# Antibody Fv mutations against phosphocarrier protein HPr

The target is phosphocarrier protein HPr from Pseudomonadota: MIKKKLTITNQLGLHARASMKLHDLANRFESRVNIQTSTTCIDAKDILEIMSLAASKGSDITLTCDGPDEKSAINDISRLIENKFDEE

The starting Fv, numbered sequentially along each chain: VH: EVQLVESGGGLVQPGGSLRLSCAASGFTLDVFTFHWVRQAPGKGLEWVAYIFDGGIFISYADSVKGRFTISADTSKNTAYLQMNSLRAEDTAVYYCAREEWIKIGPGYIESTDYFTYWGQGTLVTVSS VL: DIQMTQSPSSLSASVGDRVTITCRASQSIDNYLAWYQQKPGKAPKLLIYSASSLQSGVPSRFSGSRSGTDFTLTISSLQPEDFATYYCQQYYRSPYTFGQGTKVEIK

A model of the two together, with the target as the first chain:
């Protein structure tokens, strides 16, 4: 299991388009993928859970990947987030 | 100060049960992955289990799967190892251990599964 | 599962000697390898992480290196406090496995 702390830096945060990009990427991996804030933990393979997180710009999150491809998952998903969901 | 204190070790007969506790202080339990690692007398180290996020993420070594249950109580800042159907080969000193978060670049912090903090250990003896 | 084969199982050395301990992974683990020192009746102490990074507070006579799946812990000049058992550990993927240990004894 591998975990990474990240900050949401894109202007719109986890709005609908960014959430869909996250959902689609997370579903390419066999590993479990969760995102946590200080108060909430969600399954990144469930679009409704991602949307419910309502993470805005400046939100600190913990990304957790657990499974056979966890190294690839953490790297690719963290890169999507760090690259501001390719929106800026 | 980060501290880990194991308790609950003792002598138990084969087929018996025992619950170990790991009391954590100096940090909040729910932010870190906790591990149990054991060492049979005169033998090497064997990883047993981890728990993260109140039990959302749990893993066991094959040697204990189905017999041991790891859990946590965040209100008491304590992790537990429930050991059932104990065997002579489970005789060991049981350590709880904590991972570390390391900075790997500007704004990037990653968890590790190597252990910077260890408890003192608690001895479990499974003998007739 | 990833097996860690550690050698030698024991060695005798004198204060001031250069000591080398090796650990081989059964498959690629990148740099996800740690080294521990353990003294009798004590918990293990982390020495090296990421194959070659020295843990804070560990003397500079300890070093780690990697060549493929072969990992080496070196003590450049053995001190009286270094007589202990040493373990490697892979943390690439669970189950997180340890080498069998190397006991370093006074010659």
């Amino acid at each position: 299991m591998i975990k990474k702390k990240l900050t949401i830096t894109n202007q719109l945060g986890l709005h609908a388009r960014a959430s869909m990009k996250l959902h689609d990427l997370a579903n390419r991996f066999e590993s479990r993928v969760n995102i946590q804030t200080s108060t909430t933990c969600i399954d990144a393979k469930d679009i409704l859970e991602i949307m419910s997180l309502a993470a805005s710009k400046g939100s600190d999150i913990t990304l957790t990947c657990d499974g056979p491809d966890e190294k690839s998952a953490i790297n690719d998903i963290s890169r999507l987030i760090e690259n501001k969901f390719d929106e800026e | 100060e980060v501290q880990l204190v194991e308790s609950g070790g003792g002598l138990v007969q084969p087929g018996g049960s025992l619950r170990l506790s790991c009391a954590a202080s100096g940090f909040t339990l729910d932010v870190f992955t906790f591990h149990w690692v054991r060492q049979a007398p005169g033998k090497g180290l064997e990883w047993v289990a981890y728990i993260f996020d109140g039990g959302i993420f749990i893993s066991y070594a094959d040697s204990v799967k189905g017999r041991f249950t790891i859990s946590a109580d965040t209100s008491k800042n304590t992790a537990y190892l429930q050991m059932n159907s104990l065997r002579a080969e489970d005789t060991a000193v049981y350590y709880c251990a904590r991972e570390e978060w390391i900075k790997i670049g500007p704004g990037y912090i990653e968890s590790t599964d190597y252990f910077t903090y260890w408890g003192q250990g608690t001895l479990v003896t499974v003998s007739s | 599962d990833i097996q860690m084969t550690q050698s030698p199982s024991s060695l005798s050395a004198s204060v001031g000697d250069r000591v080398t301990i090796t650990c081989r992974a059964s498959q690629s683990i990148d740099n996800y390898l740690a080294w521990y020192q353990q003294k009798p009746g004590k918990a293990p102490k982390l020495l090296i992480y990421s194959a070659s990074s020295l843990q804070s507070g560990v003397p500079s006579r300890f070093s780690g290196s990697r060549s493929g799946t072969d990992f080496t812990l070196t003590i450049s000049s053995l001190q009286p406090e270094d007589f202990a058992t040493y373990y490697c550990q892979q943390y690439y993927r669970s189950p997180y496995t340890f080498g069998q240990g190397t006991k370093v004894e006074i010659k």

All structures and binding changes here are computed predictions, unconfirmed by measurement.

## The CDR-H2 and CDR-H3 loops

What does VH F57I do, replacing a ring that lies against target Met1, Arg32, Asn34, Thr64 and Asp66?

Result: The mutant is predicted to bind worse and is dropped. No reliable pose emerges, but isoleucine probably cannot cover this broad patch.

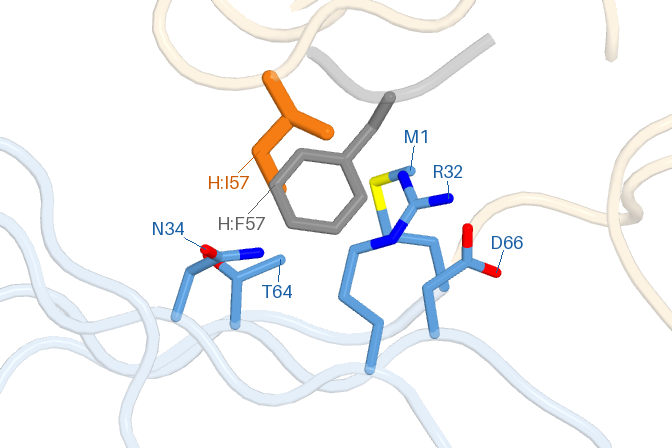
VH F57I by target Met1, Arg32, Asn34, Thr64 and Asp66, with the old side chain gray, the new orange and the target blue. Here and below, any dashes link polar atoms that lie close in one sampled model; the description keeps to bonds found in a majority of the models.

What about VH I109Y, where isoleucine makes a backbone hydrogen bond with target Lys5?

Result: It is predicted to stabilize the complex greatly and becomes the running best. Tyrosine keeps the bond and also rests on Lys5, likely adding useful nonpolar contact.

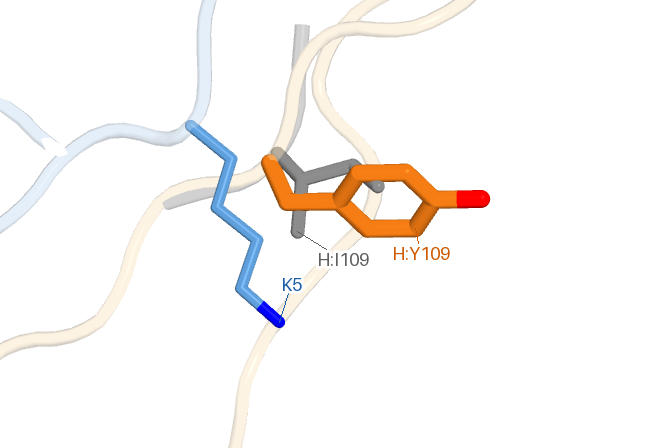
VH I109Y beside target Lys5.

How does VH I56G + S111T fare? VH Ile56 bonds through its backbone to target Arg32, while VH Ser111 pairs backbones with target Lys3 and touches it.

Result: Predicted to be strongly deleterious, the pair is discarded. Its pose is uncertain, and neither mutation can be singled out.

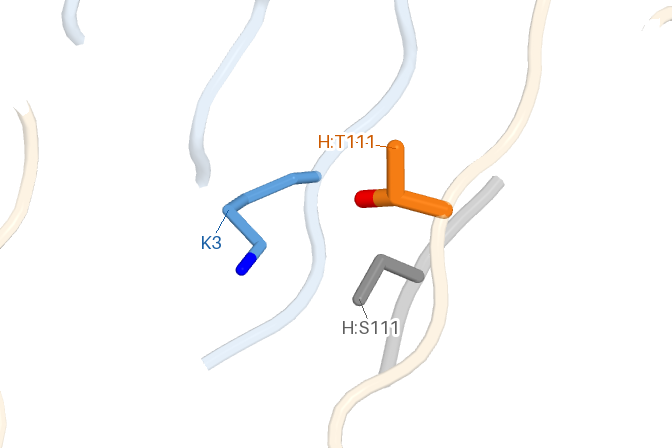
VH S111T beside target Lys3.

What follows from VH F52Y, at a ring touching target Met1, Lys3, Gln36 and Thr64?

Result: This mutant is predicted to bind better and is the new running best. Tyrosine hydrogen-bonds to Gln36 and Thr64, suggesting that its hydroxyl suits their polar side chains.

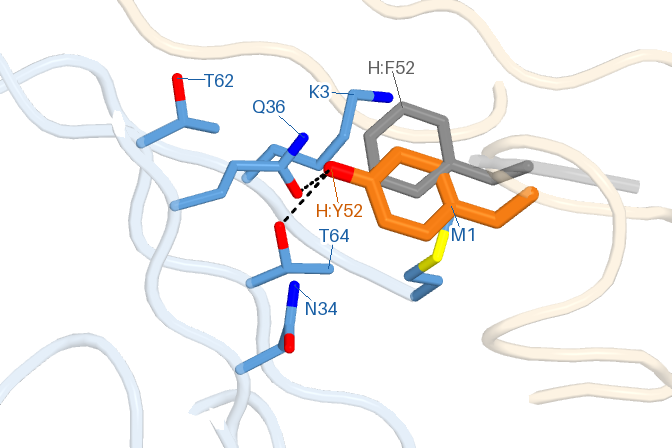
VH F52Y among target Met1, Lys3, Gln36 and Thr64.

Does VH I104L matter, where isoleucine grazes target Lys4?

Result: It is predicted to be neutral and is not kept. Leucine makes no lasting contact, so the position seems peripheral.

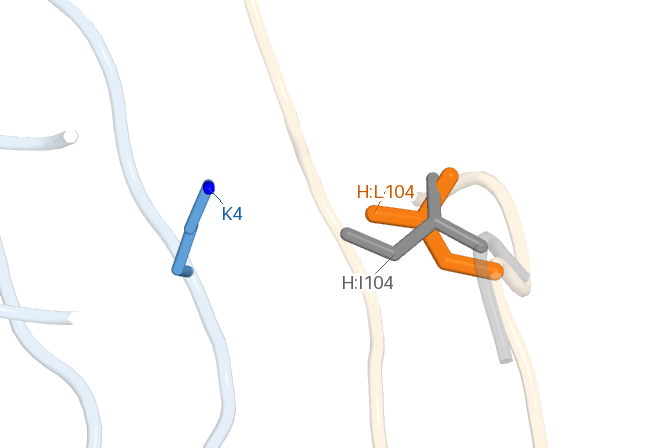
VH I104L near target Lys4.

## Around the target's N-terminus

What happens with VH T33S + Y52L + E110Y? VH Thr33 touches target Met1, and VH Glu110 touches target Ile2 and Lys4. VH Tyr52 rests on target Met1, Lys3 and Thr64, bonding to Gln36 and Thr64.

Result: The trio is predicted to destabilize the complex severely and is dropped. The pose shifts: VH Ser33 loses contact, VH Leu52 keeps only Met1, and VH Tyr110 only Ile2. The salt bridge from VH Glu99 to Lys3 gives way to one from VH Asp53. Lost packing and hydrogen bonds may both contribute.

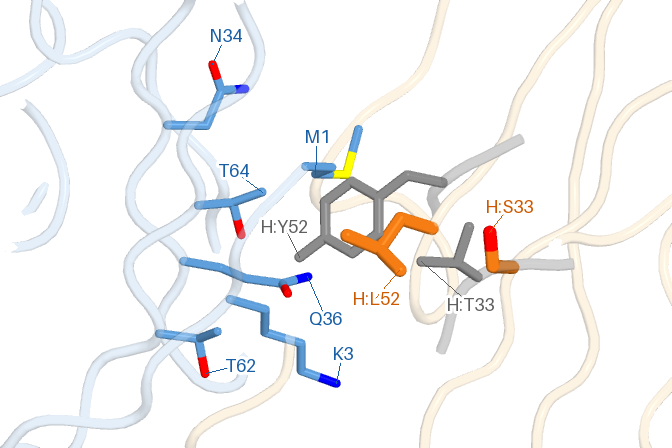
VH Y52L + T33S near target Met1, Lys3, Gln36 and Thr64.

And VH Y50A, where tyrosine lies on target Met1 and hydrogen-bonds to target Asp66?

Result: Predicted binding is far worse, so tyrosine stays. No dependable pose is found; alanine presumably supplies neither the bulk nor the bond.

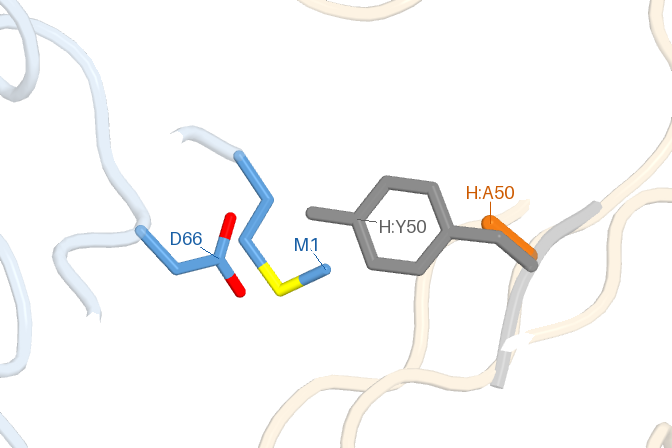
VH Y50A, laid onto the earlier pose, with target Met1 and Asp66.

How does VH Y108F + S111N + VL Y96W compare? VH Tyr108 touches target Leu6 and Glu82, VH Ser111 bonds to target Lys3, and VL Tyr96 bonds to the target Met1 backbone.

Result: The set is predicted to be highly deleterious and is abandoned. In a shifted pose, VH Phe108 meets target Ile2, Lys4 and Ile74, VH Asn111 pairs with Met1, and VL Trp96 loses contact. VH Tyr52 also loses its bond to target Gln36. The cause cannot be isolated.

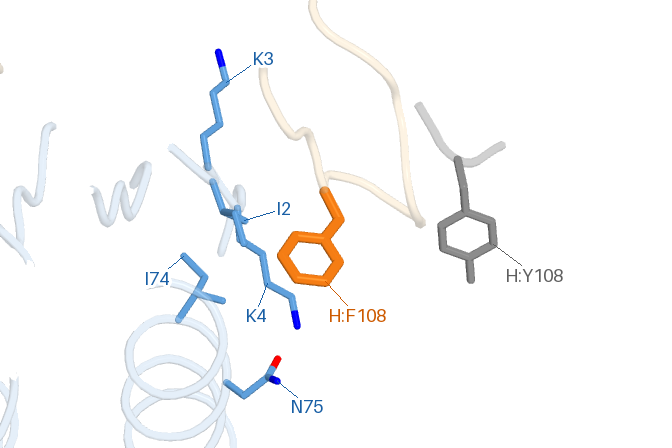
VH Y108F with target Ile2, Lys4 and Ile74, the old binder laid onto the new pose.

What comes of VH V31E + D113N? VH Val31 brushes target Gln36, and VH Asp113 hydrogen-bonds to the target Met1 backbone.

Result: Predicted to stabilize the complex, this mutant becomes the running best. VH Glu31 only grazes target Lys3, and VH Asn113 only grazes Met1. The pose shifts, however: VH Tyr50 and the VH Ile58 backbone bond to target Arg32, and VH Trp101 reaches Met1, while VH Tyr52 loses Lys3 and its Gln36 bond. The benefit may lie in this rearrangement.

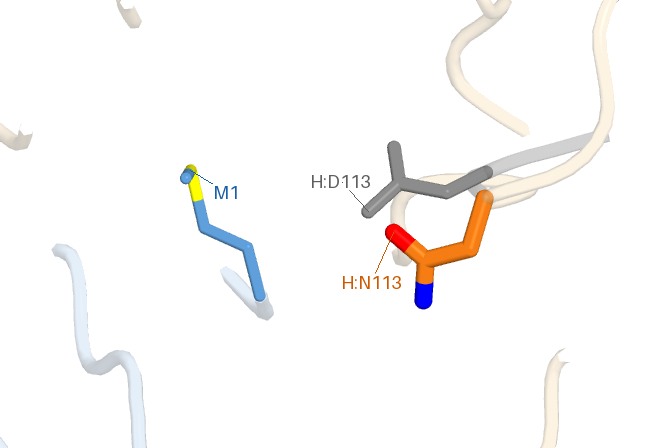
VH D113N by target Met1, the old binder laid onto the new pose.

## The rim of the interface

What is the effect of VH D53G, where aspartate now has no steady target contact?

Result: Predicted binding is essentially unchanged, and aspartate stays. Glycine makes no contact either, which probably explains the indifference.

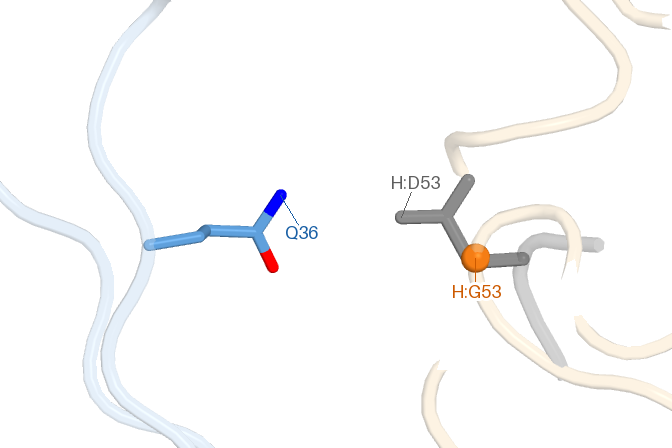
VH D53G near target Gln36.

What about VH L29I + I104L + VL P95S, at positions with no lasting hold on the target?

Result: The combination is predicted to be beneficial and becomes the running best. VH Leu104 only brushes target Ile2, but VL Arg93 now rests on target Pro68 and VL Ser94 bonds to target Asp66. Replacing the neighboring proline may let that loop adjust, though no mutant tests this alone.

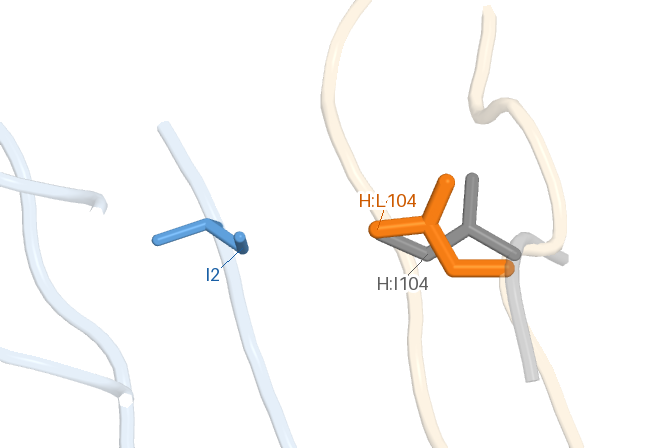
VH I104L near target Ile2.

## The target's strands and the Asp66 loop

How does VH G107D + E110W + N113F perform? VH Gly107 pairs backbones with target Lys5, VH Glu110 forms a salt bridge with target Lys71 while near Glu70, and VH Asn113 grazes target Met1.

Result: It is predicted to bind much worse and is dropped. VH Asp107 keeps the pairing and VH Phe113 rests on Met1, but VH Trp110 makes only glancing contact. Losing the salt bridge, and the bond from VL Ser94 to target Asp66, may explain the decline.

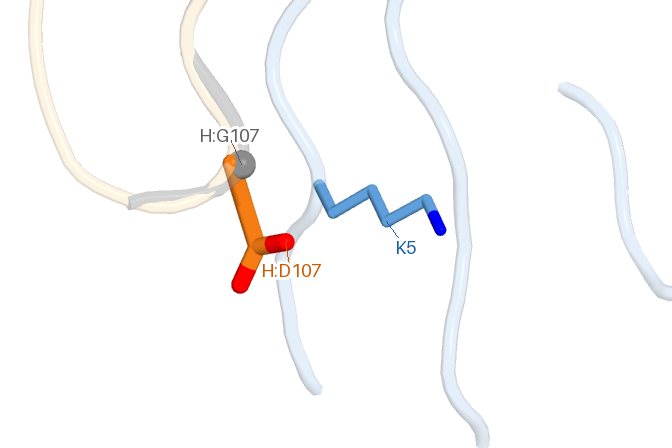
VH G107D beside target Lys5.

What does VH Y50W + Y52D do? VH Tyr50 bonds to target Arg32 and Asp66, and VH Tyr52 touches target Met1.

Result: The pair is predicted to destabilize the complex and is not retained. Both new residues touch Met1, but VH Trp50 lies against Asp66 without either hydrogen bond, a plausible cost of losing the hydroxyl.

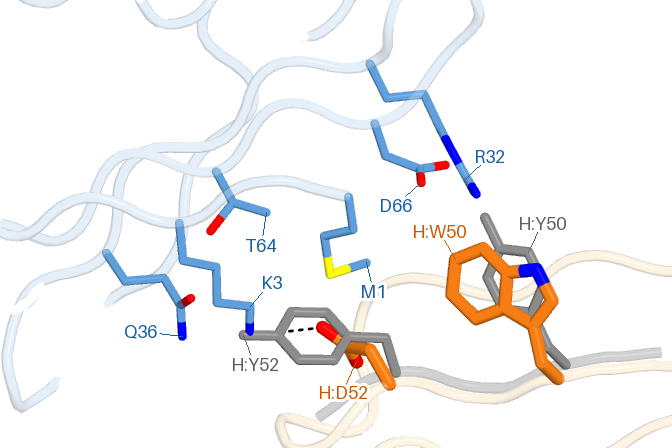
VH Y50W + Y52D with target Met1, Arg32 and Asp66.

And VH G55S + F57Y + VL R93S? VH Gly55 has no steady contact, VH Phe57 covers the target patch from Met1 to Asp66, and VL Arg93 touches target Pro68.

Result: Predicted to be strongly deleterious, it is set aside. VH Ser55 makes no contact, while VH Tyr57 adds bonds to target Asn34 and the Thr64 backbone. VL lets go of Pro68 and loses bonds to Asp66 and target Lys71, which may outweigh those additions.

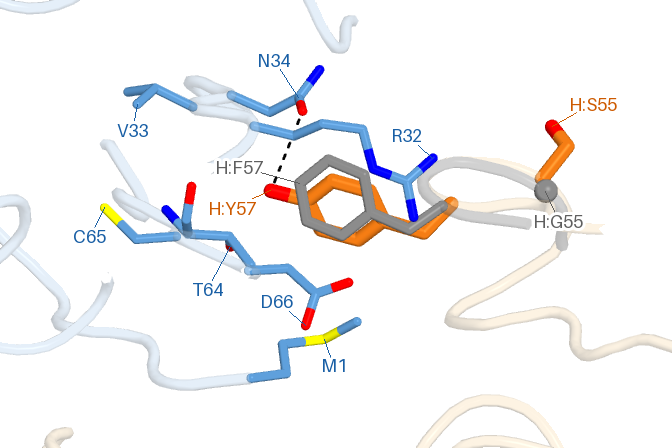
VH F57Y + G55S near target Met1, Arg32, Asn34, Thr64 and Asp66.

How does VH I56L + W101Y fare, where isoleucine touches target Asn34 and Cys41, and tryptophan touches target Met1 and Lys3?

Result: Predicted binding is worse, and the running best stands. VH Leu56 trades Cys41 for target Gln36 and Thr64, and VH Tyr101 keeps only Lys3. Reduced cover of Met1 and lost CDR-H2 bonds to target Arg32, Gln36 and Asp66 could be responsible.

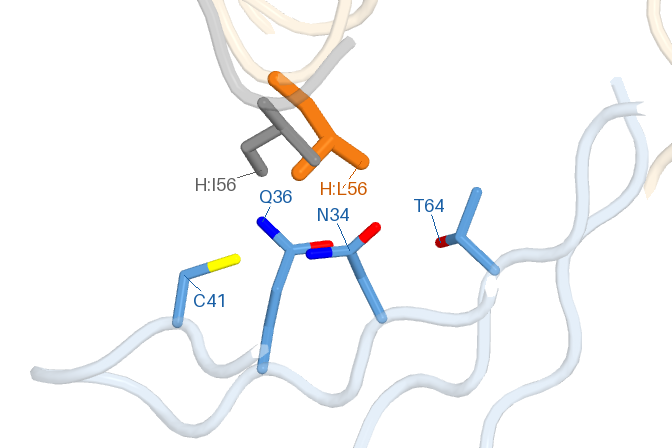
VH I56L among target Asn34, Gln36, Cys41 and Thr64.

What of VH Y109L, where tyrosine now pairs backbones with target Lys3 and rests on it?

Result: The mutation is predicted to be neutral, so tyrosine stays. Leucine preserves both interactions, suggesting that this pose needs no ring here.

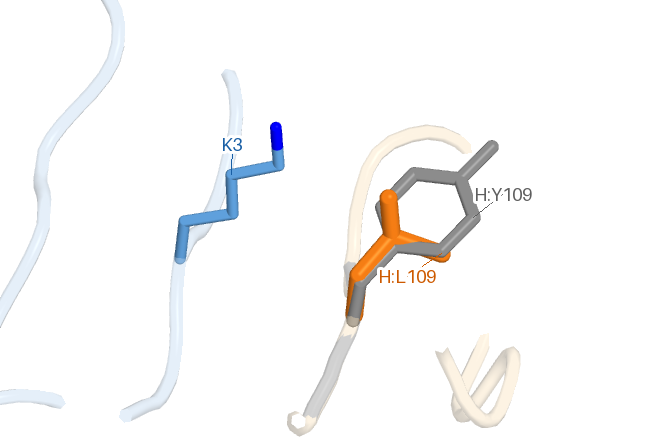
VH Y109L beside target Lys3.

What happens with VH I58M + G107R + VL S94N? The backbones of VH Ile58 and Gly107 bond to target Arg32 and Lys5 respectively, and VL Ser94 bonds to target Asp66 and Glu70.

Result: This mutant is predicted to be deleterious and is dropped. Those bonds persist, VH Arg107 rests on Lys5, and VL Asn94 adds a bond to the target Gly67 backbone. The contacts do not explain the decline.

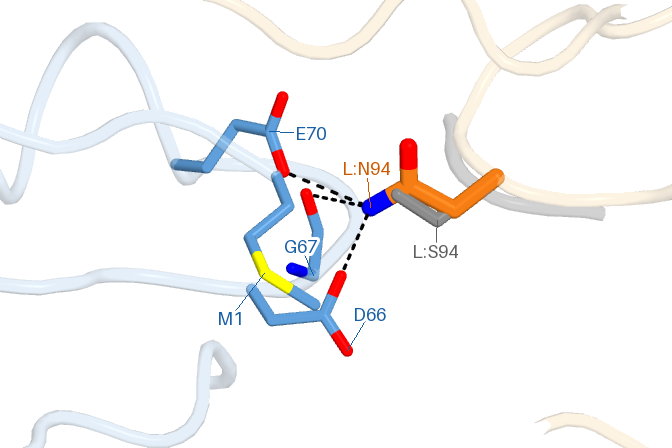
VL S94N with target Asp66, Gly67 and Glu70.

## The whole interface

The best design carries VH L29I + V31E + F52Y + I104L + I109Y + D113N + VL P95S and is predicted to bind far better than the start: VH: EVQLVESGGGLVQPGGSLRLSCAASGFTIDEFTFHWVRQAPGKGLEWVAYIYDGGIFISYADSVKGRFTISADTSKNTAYLQMNSLRAEDTAVYYCAREEWIKLGPGYYESTNYFTYWGQGTLVTVSS VL: DIQMTQSPSSLSASVGDRVTITCRASQSIDNYLAWYQQKPGKAPKLLIYSASSLQSGVPSRFSGSRSGTDFTLTISSLQPEDFATYYCQQYYRSSYTFGQGTKVEIK

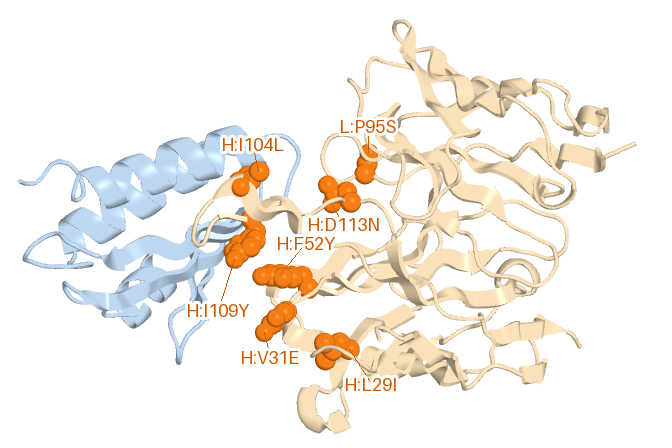
The final complex, with the target pale blue, the binder pale orange and the mutated side chains as orange spheres.

The predictions favor aromatic cover of target Met1 and the adjoining strands by VH Tyr52, Phe57 and Trp101, with VH Tyr50 bonding to target Arg32 and Asp66. They also favor backbone pairing of VH Gly107, Tyr109 and Ser111 with target Lys5, Lys3 and Met1, respectively. Position VH 109 seems to want a side chain that packs against lysine, whether tyrosine or leucine.

Near the Asp66 loop, the favored design has VL Ser94 bonding to target Asp66 and Glu70, VL Arg93 on target Pro68, and VH Glu110 and VL Tyr32 holding target Lys71.

The predictions argue against shrinking the rings at VH 50 and 57. Less certainly, since those mutations came in groups, they disfavor nonaromatic residues at VH 52, aromatics at VH 110 and larger residues at VH 111. Extra hydrogen bonds alone do not ensure better predicted binding.